A nanobody against a TRM5/TYW2-type methyltransferase

Our target is a SAM-dependent methyltransferase TRM5/TYW2-type domain-containing protein.

Here is its sequence: MYKKMNNQKKTKSYKDSIKIPQNLKKELPTSFDVIGDVLLIKLKDDMINYKKEIAQALLKNHKNVKTVCLIHPVSGELRIRKIEIIGGEKVTETIHKEYGLKFLVDVKKAYFSTRLANERKKITELVKNNEIVVDMFTGVAPFPIMIAKYAKPKIIYAFDKNKNAIKYAKENIKINNVLDKIELICTDALNIPQYLKERNMKVDRVIMNLPFSILKF

And here is our starting binder, a nanobody numbered sequentially along its chain: QVQLVESGGGLVQAGGSLRLSCAASGLTISYYFMGWFRQAPGKEREFVAAIAIDGITGYADSVKGRFTISRDNSKNTQYLQMNSLKPEDTAVYYCAAFPLVVHLAGSSPGYWGQGTQVTVSS

Predicted complex (target, then binder):
């Protein structure tokens, strides 16, 4: 009979190691995003003065994290946030693993959300064999890559106007061995209807992870 | 059957506050791009605020700093907190839900509520 391992102390310790007034400890973030080895947090205004101490505690408590970033409240932009390095290494490029896939991304240069992992899986399960799929705002191509890897589409057309995102998407297609199933197009989403018309495309499915900038107009 | 039901509208003095709610049934709001739109008499419907599937929020320039969108997934409800209201905010406010994926063979791209009237008196 082996002894049961209990690691509960590690999940609670970052708040215990910060030297701040006890009444402020309740304002510490209880959740944050980890993309690869980059940790992203939001802080309330009254906690900004402690950002360096918070970052050091997070680094100590999360050994797999190399960089801690603060997300600033930036109005108007849905998908690319203003990010400040507040601790650790000065590198925001990382590789994130999801469902056996690897995604290279620089969180300062391109959109990627770990919170969409379940949605990527669900949509992949909906794609029938030989579908033509369009991803209108592909970013670093997480939806096309998961579909290409685990479903059997005919082809996926993946669009984004961000040149940095398309560069990472090309690398990610190679990293995940899905080279012949995805066509990447760097253009404004407004050009997609004309692009498809010129190619006489009969699209079966469209992924619309909308940026807020489209909705303002 | 999908249903979006707005509440919390009404008459308020300029500078006042209102909180709109949108209760959803027949869909799970965390799987949808959820938004608020408004339409004043004689004007086109315009975007007000949205919360993306991953929880990131966005606002029209005319309401930034005054309005806050939020959601409570456990109640399947989104909210619009409207502060520092102006007569220009007078409109019917609509809750909307947009799916991440559209199958082009015949699906409608979104769901809309019936709207709730907000009237801001000077």
């Amino acid at each position: 009979m082996y002894k049961k391992m209990n690691n509960q102390k590690k999940t609670k310790s970052y708040k215990d190691s910060i030297k701040i007034p006890q009444n402020l400890k309740k304002e510490l973030p209880t959740s944050f995003d980890v993309i690869g080895d980059v940790l992203l947090i939001k802080l309330k205004d009254d906690m900004i003065n402690y950002k360096k101490e918070i970052a050091q505690a997070l680094l100590k408590n999360h050994k797999n994290v190399k960089t801690v970033c603060l997300i600033h409240p930036v109005s108007g932009e849905l998908r690319i946030r203003k990010i400040e390095i507040i601790g650790g290494e000065k590198v925001t490029e990382t590789i994130h693993k999801e469902y056996g896939l690897k995604f290279l991304v620089d969180v300062k240069k391109a959109y990627f959300s770990t919170r969409l992992a379940n949605e990527r899986k669900k949509i992949t399960e909906l794609v029938k064999n030989n579908e033509i799929v369009v991803d209108m705002f592909t970013g670093v191509a997480p939806f096309p890559i998961m579909i290409a890897k685990y479903a059997k589409p005919k082809i996926i057309y993946a669009f984004d106007k961000n040149k940095n995102a398309i560069k990472y998407a090309k690398e990610n297609i190679k990293i995940n061995n899905v080279l012949d199933k995805i066509e990447l197009i760097c253009t404004d989403a407004l050009n997609i209807p004309q692009y498809l018309k010129e190619r006489n495309m009969k699209v079966d499915r469209v992924i619309m992870n909308l940026p807020f900038s489209i909705l303002k107009f | 059957q999908v249903q979006l039901v707005e509440s919390g509208g009404g008459l308020v003095q300029a500078g006042g506050s209102l909180r709109l709610s949108c209760a959803a049934s027949g869909l799970t709001i965390s799987y949808y791009f959820m938004g608020w739109f408004r339409q004043a008499p004689g004007k086109e419907r315009e975007f007000v605020a949205a919360i993306a599937i991953d929880g990131i929020t966005g606002y029209a320039d005319s309401v930034k700093g005054r309005f806050t969108i939020s959601r409570d997934n456990s109640k399947n409800t989104q909210y619009l907190q409207m502060n520092s209201l102006k007569p220009e905010d007078t409109a019917v406010y609509y809750c909307a839900a947009f799916p991440l994926v559209v199958h082009l063979a015949g699906s409608s791209p979104g769901y809309w509520g019936q709207g709730t009237q907000v009237t801001v008196s000077s």

Every structure and every change in binding here is a computed prediction, not a measurement.

Mutant 1. With asparagine in place of Phe33, in the binder's CDR1 loop, the modelled complex seems about as tightly bound as with our starting design, the parent sequence. The ring rests against the target's Leu210, Phe212 and Leu215, whereas asparagine only grazes target Met208 and Asn209. New contacts may compensate, as binder Phe47 and Ile56 reach target Phe212 and Tyr111. We keep the parent sequence.

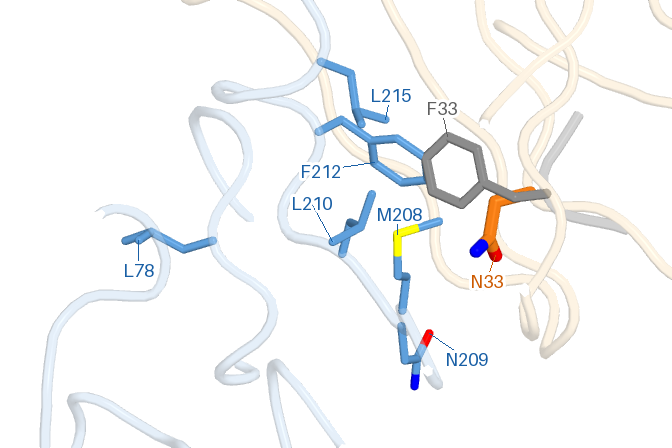
Asparagine (orange) replaces binder Phe33 (gray) beside target Leu210, Phe212 and Leu215 (blue). Each close-up shows one of several predicted models, with close polar atoms joined by dashes; only those that persist from model to model count as bonds in the text.

Mutant 2. If we test leucine in place of Gly58, in CDR2, it is predicted to come out level with the parent sequence. Leucine reaches target Leu210, but the pose shifts, and binder Phe33 trades target Phe212 and Leu215 for Met208 and Asn209. Gains and losses appear to cancel, and glycine stays.

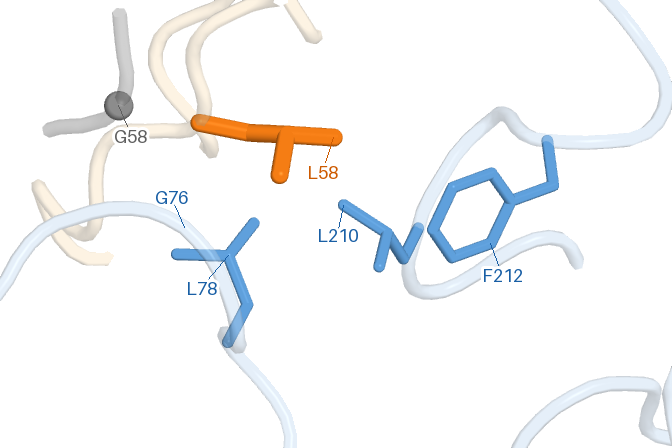
Leucine replaces binder Gly58 near target Leu210 and Phe212.

Mutant 3. The binder bearing valine in place of Leu100, in CDR3, is predicted to underperform the parent sequence. Leucine nestles among the target's Ile123, Phe143, Ile207 and Asn209, while its backbone hydrogen-bonds to that of target Met208. Valine may be too short for this largely hydrophobic pocket, though we have no reliable pose to check.

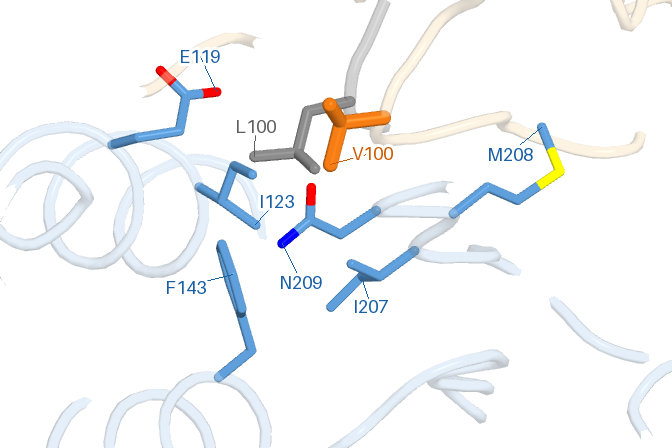
Valine replaces binder Leu100 near target Ile123, Phe143 and Ile207.

Mutant 4. With glycine in place of Leu100, the modelled complex seems more loosely bound. The binder's placement is again uncertain, but removing the side chain would plausibly empty the pocket and loosen the backbone that pairs with target Met208.

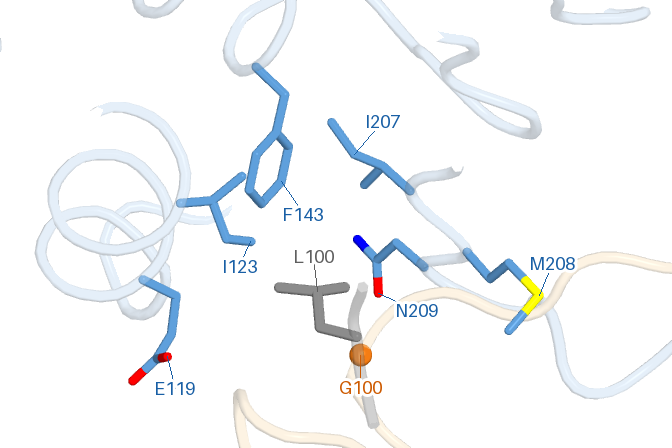
Glycine replaces binder Leu100, overlaid on the parent pose near target Ile123, Phe143 and Met208.

Mutant 5. If we combine valine in place of Leu100 with threonine in place of Val101, the mutant is expected to finish level with the parent sequence. Val100 retains target Ile123 and the backbone bond, while Thr101 adds hydrogen bonds to target Arg205 and the backbone of Val206. Since Val100 alone fares worse, threonine appears to make up the loss. Neither edit is carried forward.

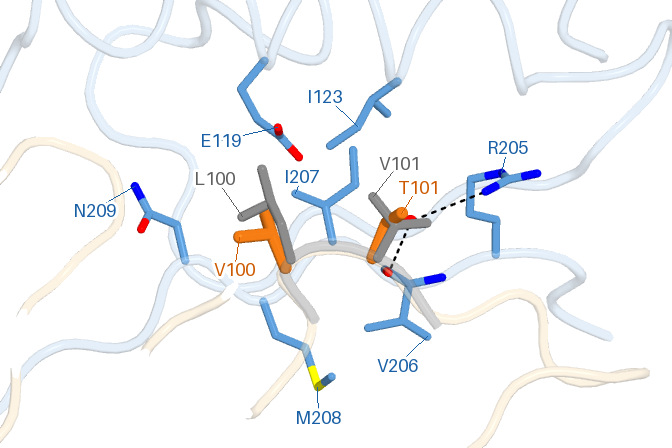
Valine and threonine replace binder Leu100 and Val101 near target Ile123, Arg205 and Val206.

Mutant 6. The binder bearing phenylalanine in place of both Ala50 and Ile51, in CDR2, is predicted to perform like the parent sequence. Alanine touches target Phe212, and isoleucine has no steady partner. Without a dependable pose, we cannot say how the two rings are accommodated, and we leave them behind.

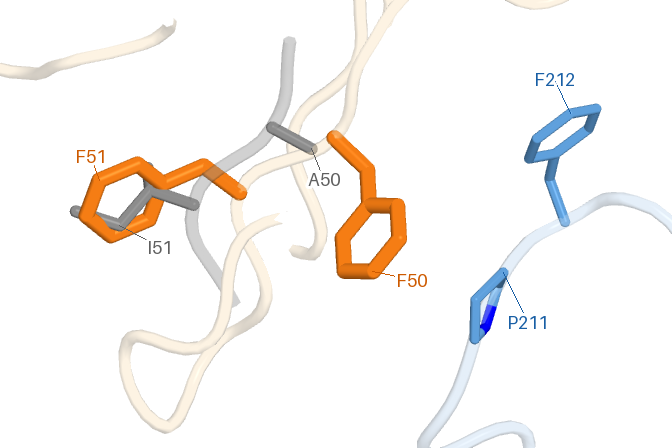
Phenylalanines replace binder Ala50 and Ile51, shown with target Pro211 and Phe212.

Mutant 7. With asparagine in place of Asp54 and arginine in place of Ile56, both in CDR2, the modelled complex seems more loosely bound. Aspartate hydrogen-bonds to target Tyr111 and Ser113 beside Arg115, and isoleucine leans on target Arg81. Losing a negative charge and adding a positive one near two arginines could be unfavorable, although the new pose is uncertain.

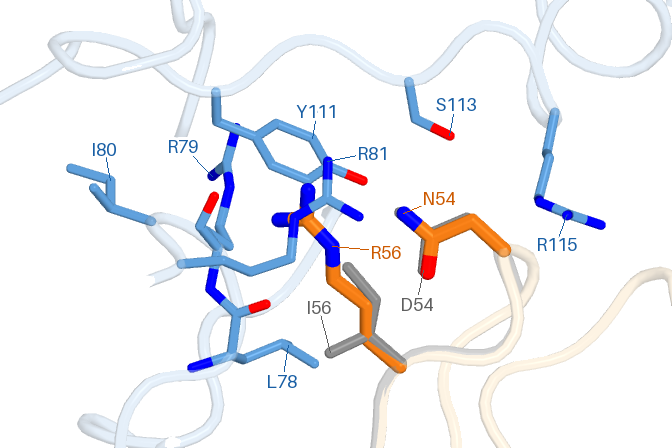
Asparagine and arginine replace binder Asp54 and Ile56, overlaid on the parent pose near target Arg81, Tyr111 and Arg115.

Mutant 8. If we test serine in place of Ala52 with asparagine in place of Asp54, the mutant is predicted to fall behind the parent sequence. Alanine only brushes target Phe212, so suspicion again falls on losing the aspartate. But we have no trustworthy pose, and neither edit is tested alone.

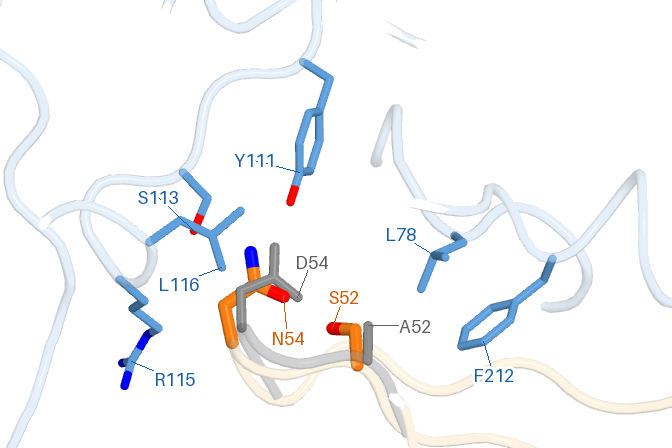
Serine and asparagine replace binder Ala52 and Asp54, overlaid on the parent pose near target Tyr111, Ser113 and Phe212.

Mutant 9. The binder bearing asparagine in place of Phe33 and aspartate in place of His103, in CDR3, is predicted to match the parent sequence. The pose shifts, and Asn33 gives up the ring's packing for a hydrogen bond to the backbone of target Met208, perhaps an even trade. Histidine lies against target Arg205, which aspartate hardly reaches. We keep neither edit.

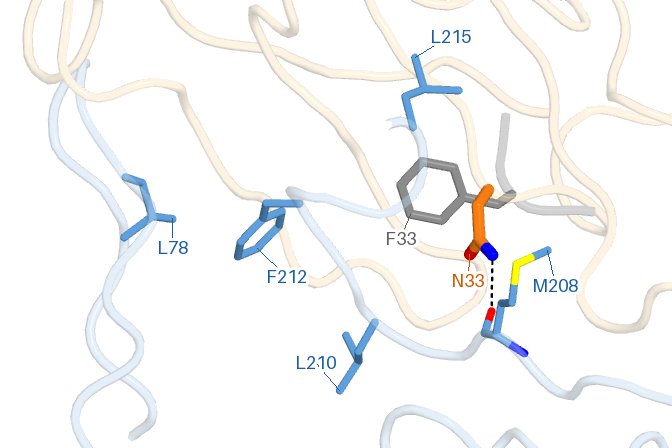
Asparagine replaces binder Phe33 near target Met208, Leu210 and Phe212.

Mutant 10. With valine in place of Ala50 and lysine in place of Ile53, the modelled complex seems less tightly bound. In the parent's CDR2, alanine meets target Phe212, and isoleucine meets target Leu116 and Glu119. Lysine might pair with that glutamate, but could also spoil hydrophobic packing. The pose is too uncertain to tell us which edit matters.

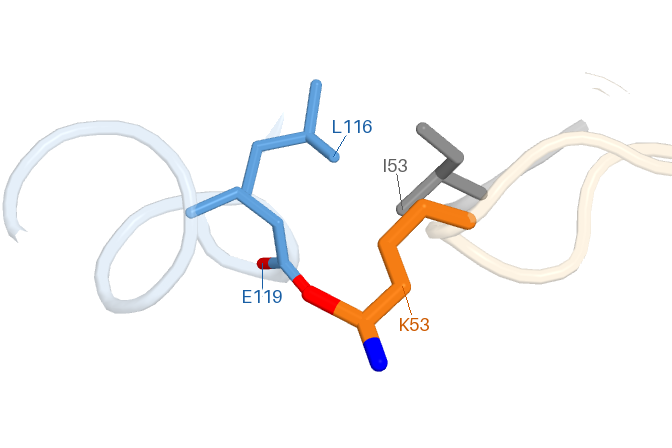
Lysine replaces binder Ile53 near target Leu116 and Glu119.

Mutant 11. If we test methionine in place of Asp54 with glycine in place of Val102, the mutant is expected to trail the parent sequence. Methionine cannot reproduce aspartate's hydrogen bonds. Glycine removes a CDR3 side chain that touches target Met208, and may loosen the backbone pairing with target Val206. Either could hurt, and no reliable pose settles it.

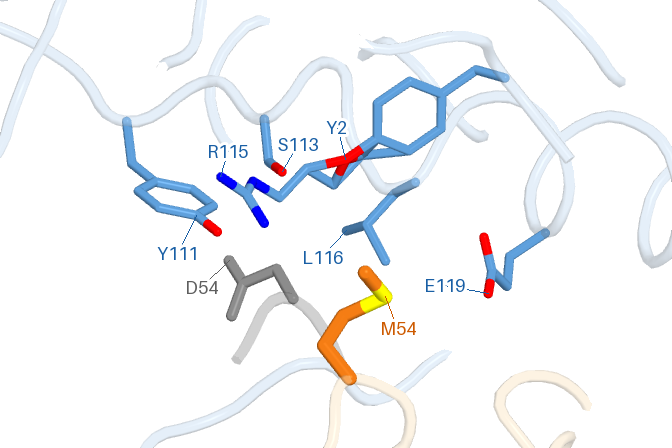
Methionine replaces binder Asp54 near target Tyr111, Ser113 and Arg115.

Mutant 12. The binder bearing valine in place of Ala52 and glutamate in place of Leu100 is predicted to underperform the parent sequence. Burying a charge in leucine's hydrophobic pocket would probably be costly, and valine adds bulk near target Phe212. With the placement unresolved, both explanations remain inferences.

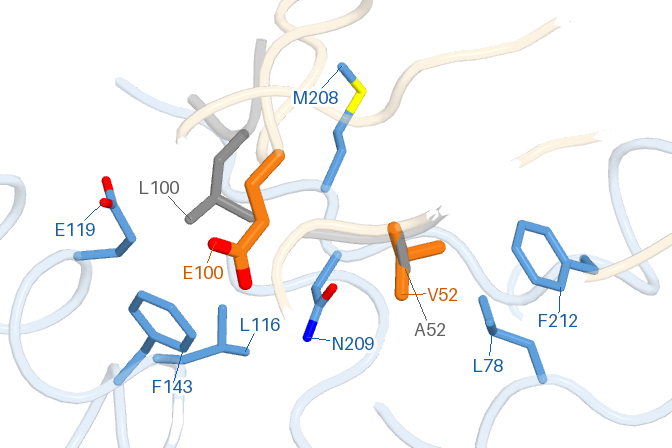
Valine and glutamate replace binder Ala52 and Leu100, overlaid on the parent pose near target Glu119, Phe143 and Phe212.

Mutant 13. With serine in place of Val101, the modelled complex seems more tightly bound. Valine simply rests against target Ile123 and Arg205. Serine keeps the isoleucine contact and hydrogen-bonds to the arginine, as threonine does in mutant 5, so a small hydroxyl side chain appears to suit this partly polar spot. This becomes the parent sequence.

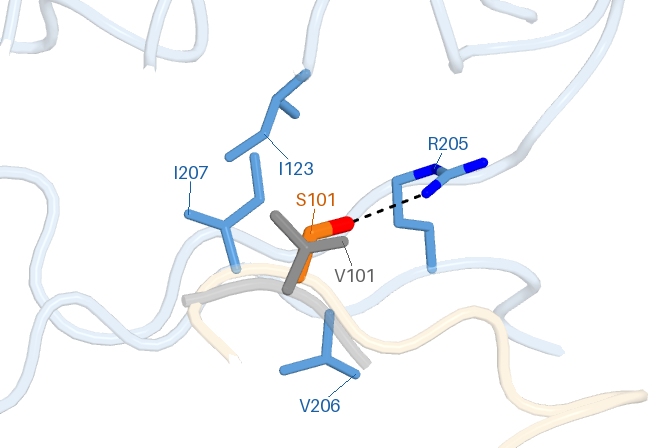
Serine replaces binder Val101 near target Ile123 and Arg205.

Mutant 14. If we test tyrosine in place of Leu104, in CDR3, it is predicted to come out behind the new parent sequence. Tyrosine keeps the backbone bond and packing with target Asp204 but loses target Val203 and Val206, and binder His103 parts from target Arg205. The rigid ring probably fits those valines less well than an aliphatic chain.

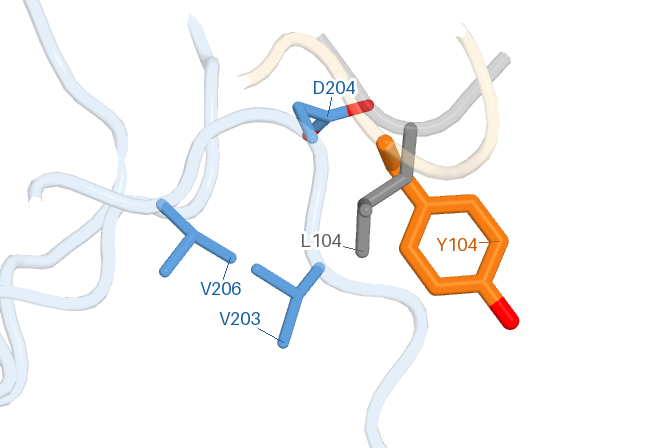
Tyrosine replaces binder Leu104 near target Val203, Asp204 and Val206.

Mutant 15. The binder bearing valine in place of Ile53 and aspartate in place of His103 is predicted to outperform the parent sequence. Isoleucine by now touches only target Glu119, while valine also meets Leu116. Aspartate trades histidine's contact with target Arg205 for a salt bridge to target Lys128. That bridge is absent in mutant 9, where aspartate brings no evident gain. Either edit could be helping here, and we carry both forward.

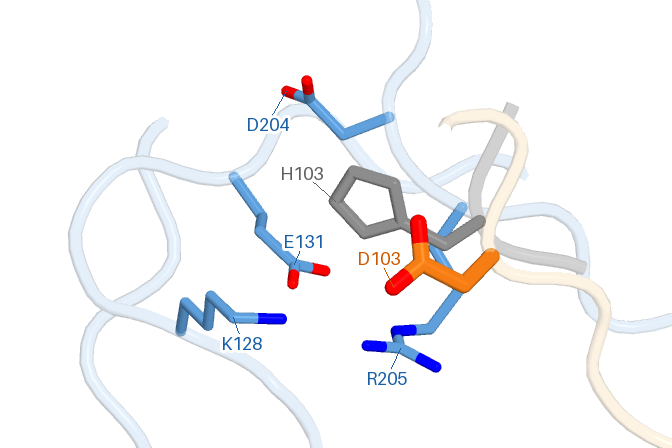
Aspartate replaces binder His103 near target Lys128 and Arg205.

Mutant 16. With leucine in place of Ile56 and phenylalanine in place of Ser101, the modelled complex seems far more loosely bound. Yet contacts grow: leucine settles against target Arg81, Tyr111 and Phe212, and phenylalanine against target Ile123, Leu126, Arg205 and Ile207. Losing serine's hydrogen bond or crowding the paired backbones may matter, but the contacts do not explain so large a drop.

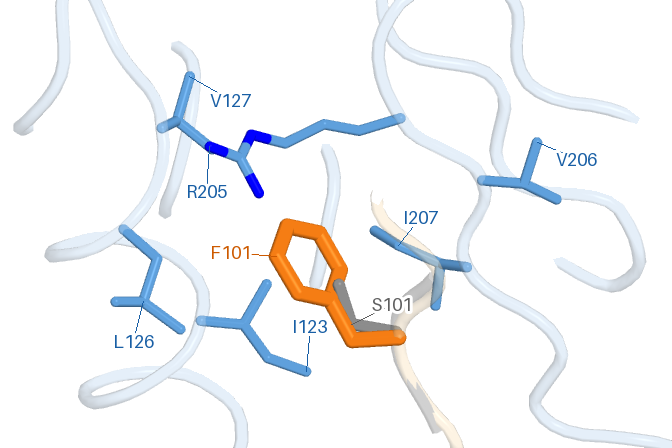
Phenylalanine replaces binder Ser101 near target Ile123, Leu126 and Arg205.

Mutant 17. If we test serine in place of Tyr31, in CDR1, with methionine in place of Leu104, the mutant is predicted to come out ahead of the parent sequence. Position 31 switches its hydrogen bond from target Lys122 to Glu119, and methionine preserves leucine's contacts. Elsewhere, binder Leu100 loses target Phe143, and binder Asp61 approaches the like-charged target Glu77. The new bond or methionine's flexibility may outweigh these costs, and we keep both edits.

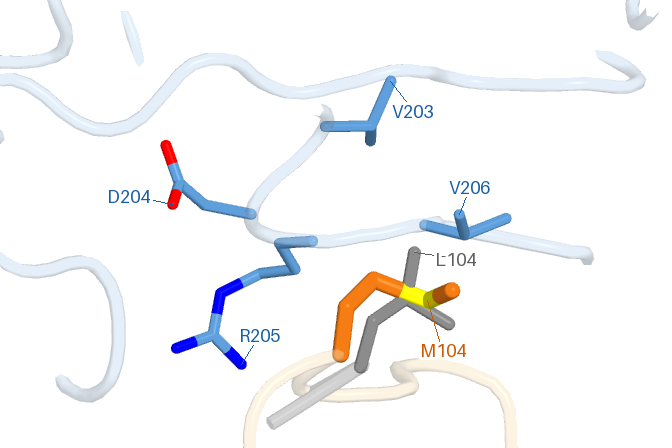
Methionine replaces binder Leu104 near target Val203, Asp204 and Val206.

That mutant is our best design, predicted to bind far better than the start, with a confidently modelled interface. It carries Ser31, Val53, Ser101, Asp103 and Met104.

Here is its sequence: QVQLVESGGGLVQAGGSLRLSCAASGLTISSYFMGWFRQAPGKEREFVAAIAVDGITGYADSVKGRFTISRDNSKNTQYLQMNSLKPEDTAVYYCAAFPLSVDMAGSSPGYWGQGTQVTVSS

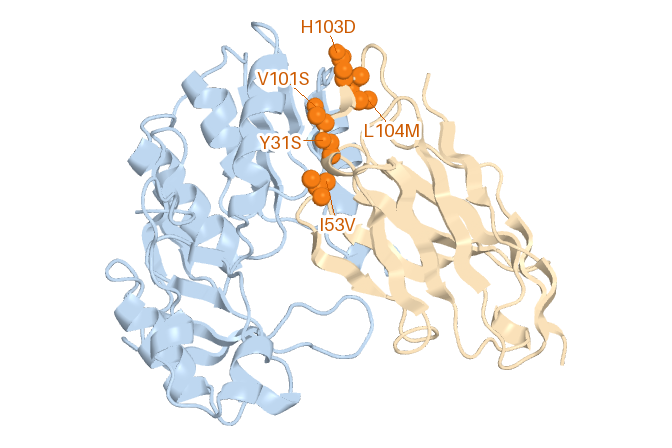
The final complex shows the target in pale blue and the binder in pale orange, with changed side chains as orange spheres.

So what does this target want? The predictions favor a CDR3 whose backbone at positions 100, 102 and 104 pairs with the target's Met208, Val206 and Asp204. Along that stretch they favor leucine at 100, a small hydroxyl side chain at 101 for target Arg205, and leucine or methionine at 104. Binder Asp103 facing target Lys128, Ser31 facing Glu119 and Val53 facing Leu116 also fit, though each arrives with another edit.

Beyond those positions, the predictions favor keeping binder Asp54 beside target Tyr111 and Arg115. Binder Phe33, Phe47 and Ala50 cover the target's hydrophobic patch around Phe212 and Leu215, although position 33 tolerates asparagine. The predictions argue against shrinking binder Leu100 on its own or putting tyrosine at 104. More tentatively, from paired edits, they discourage a negative charge at 100, a bulky ring at 101 and positive charges at 53 or 56.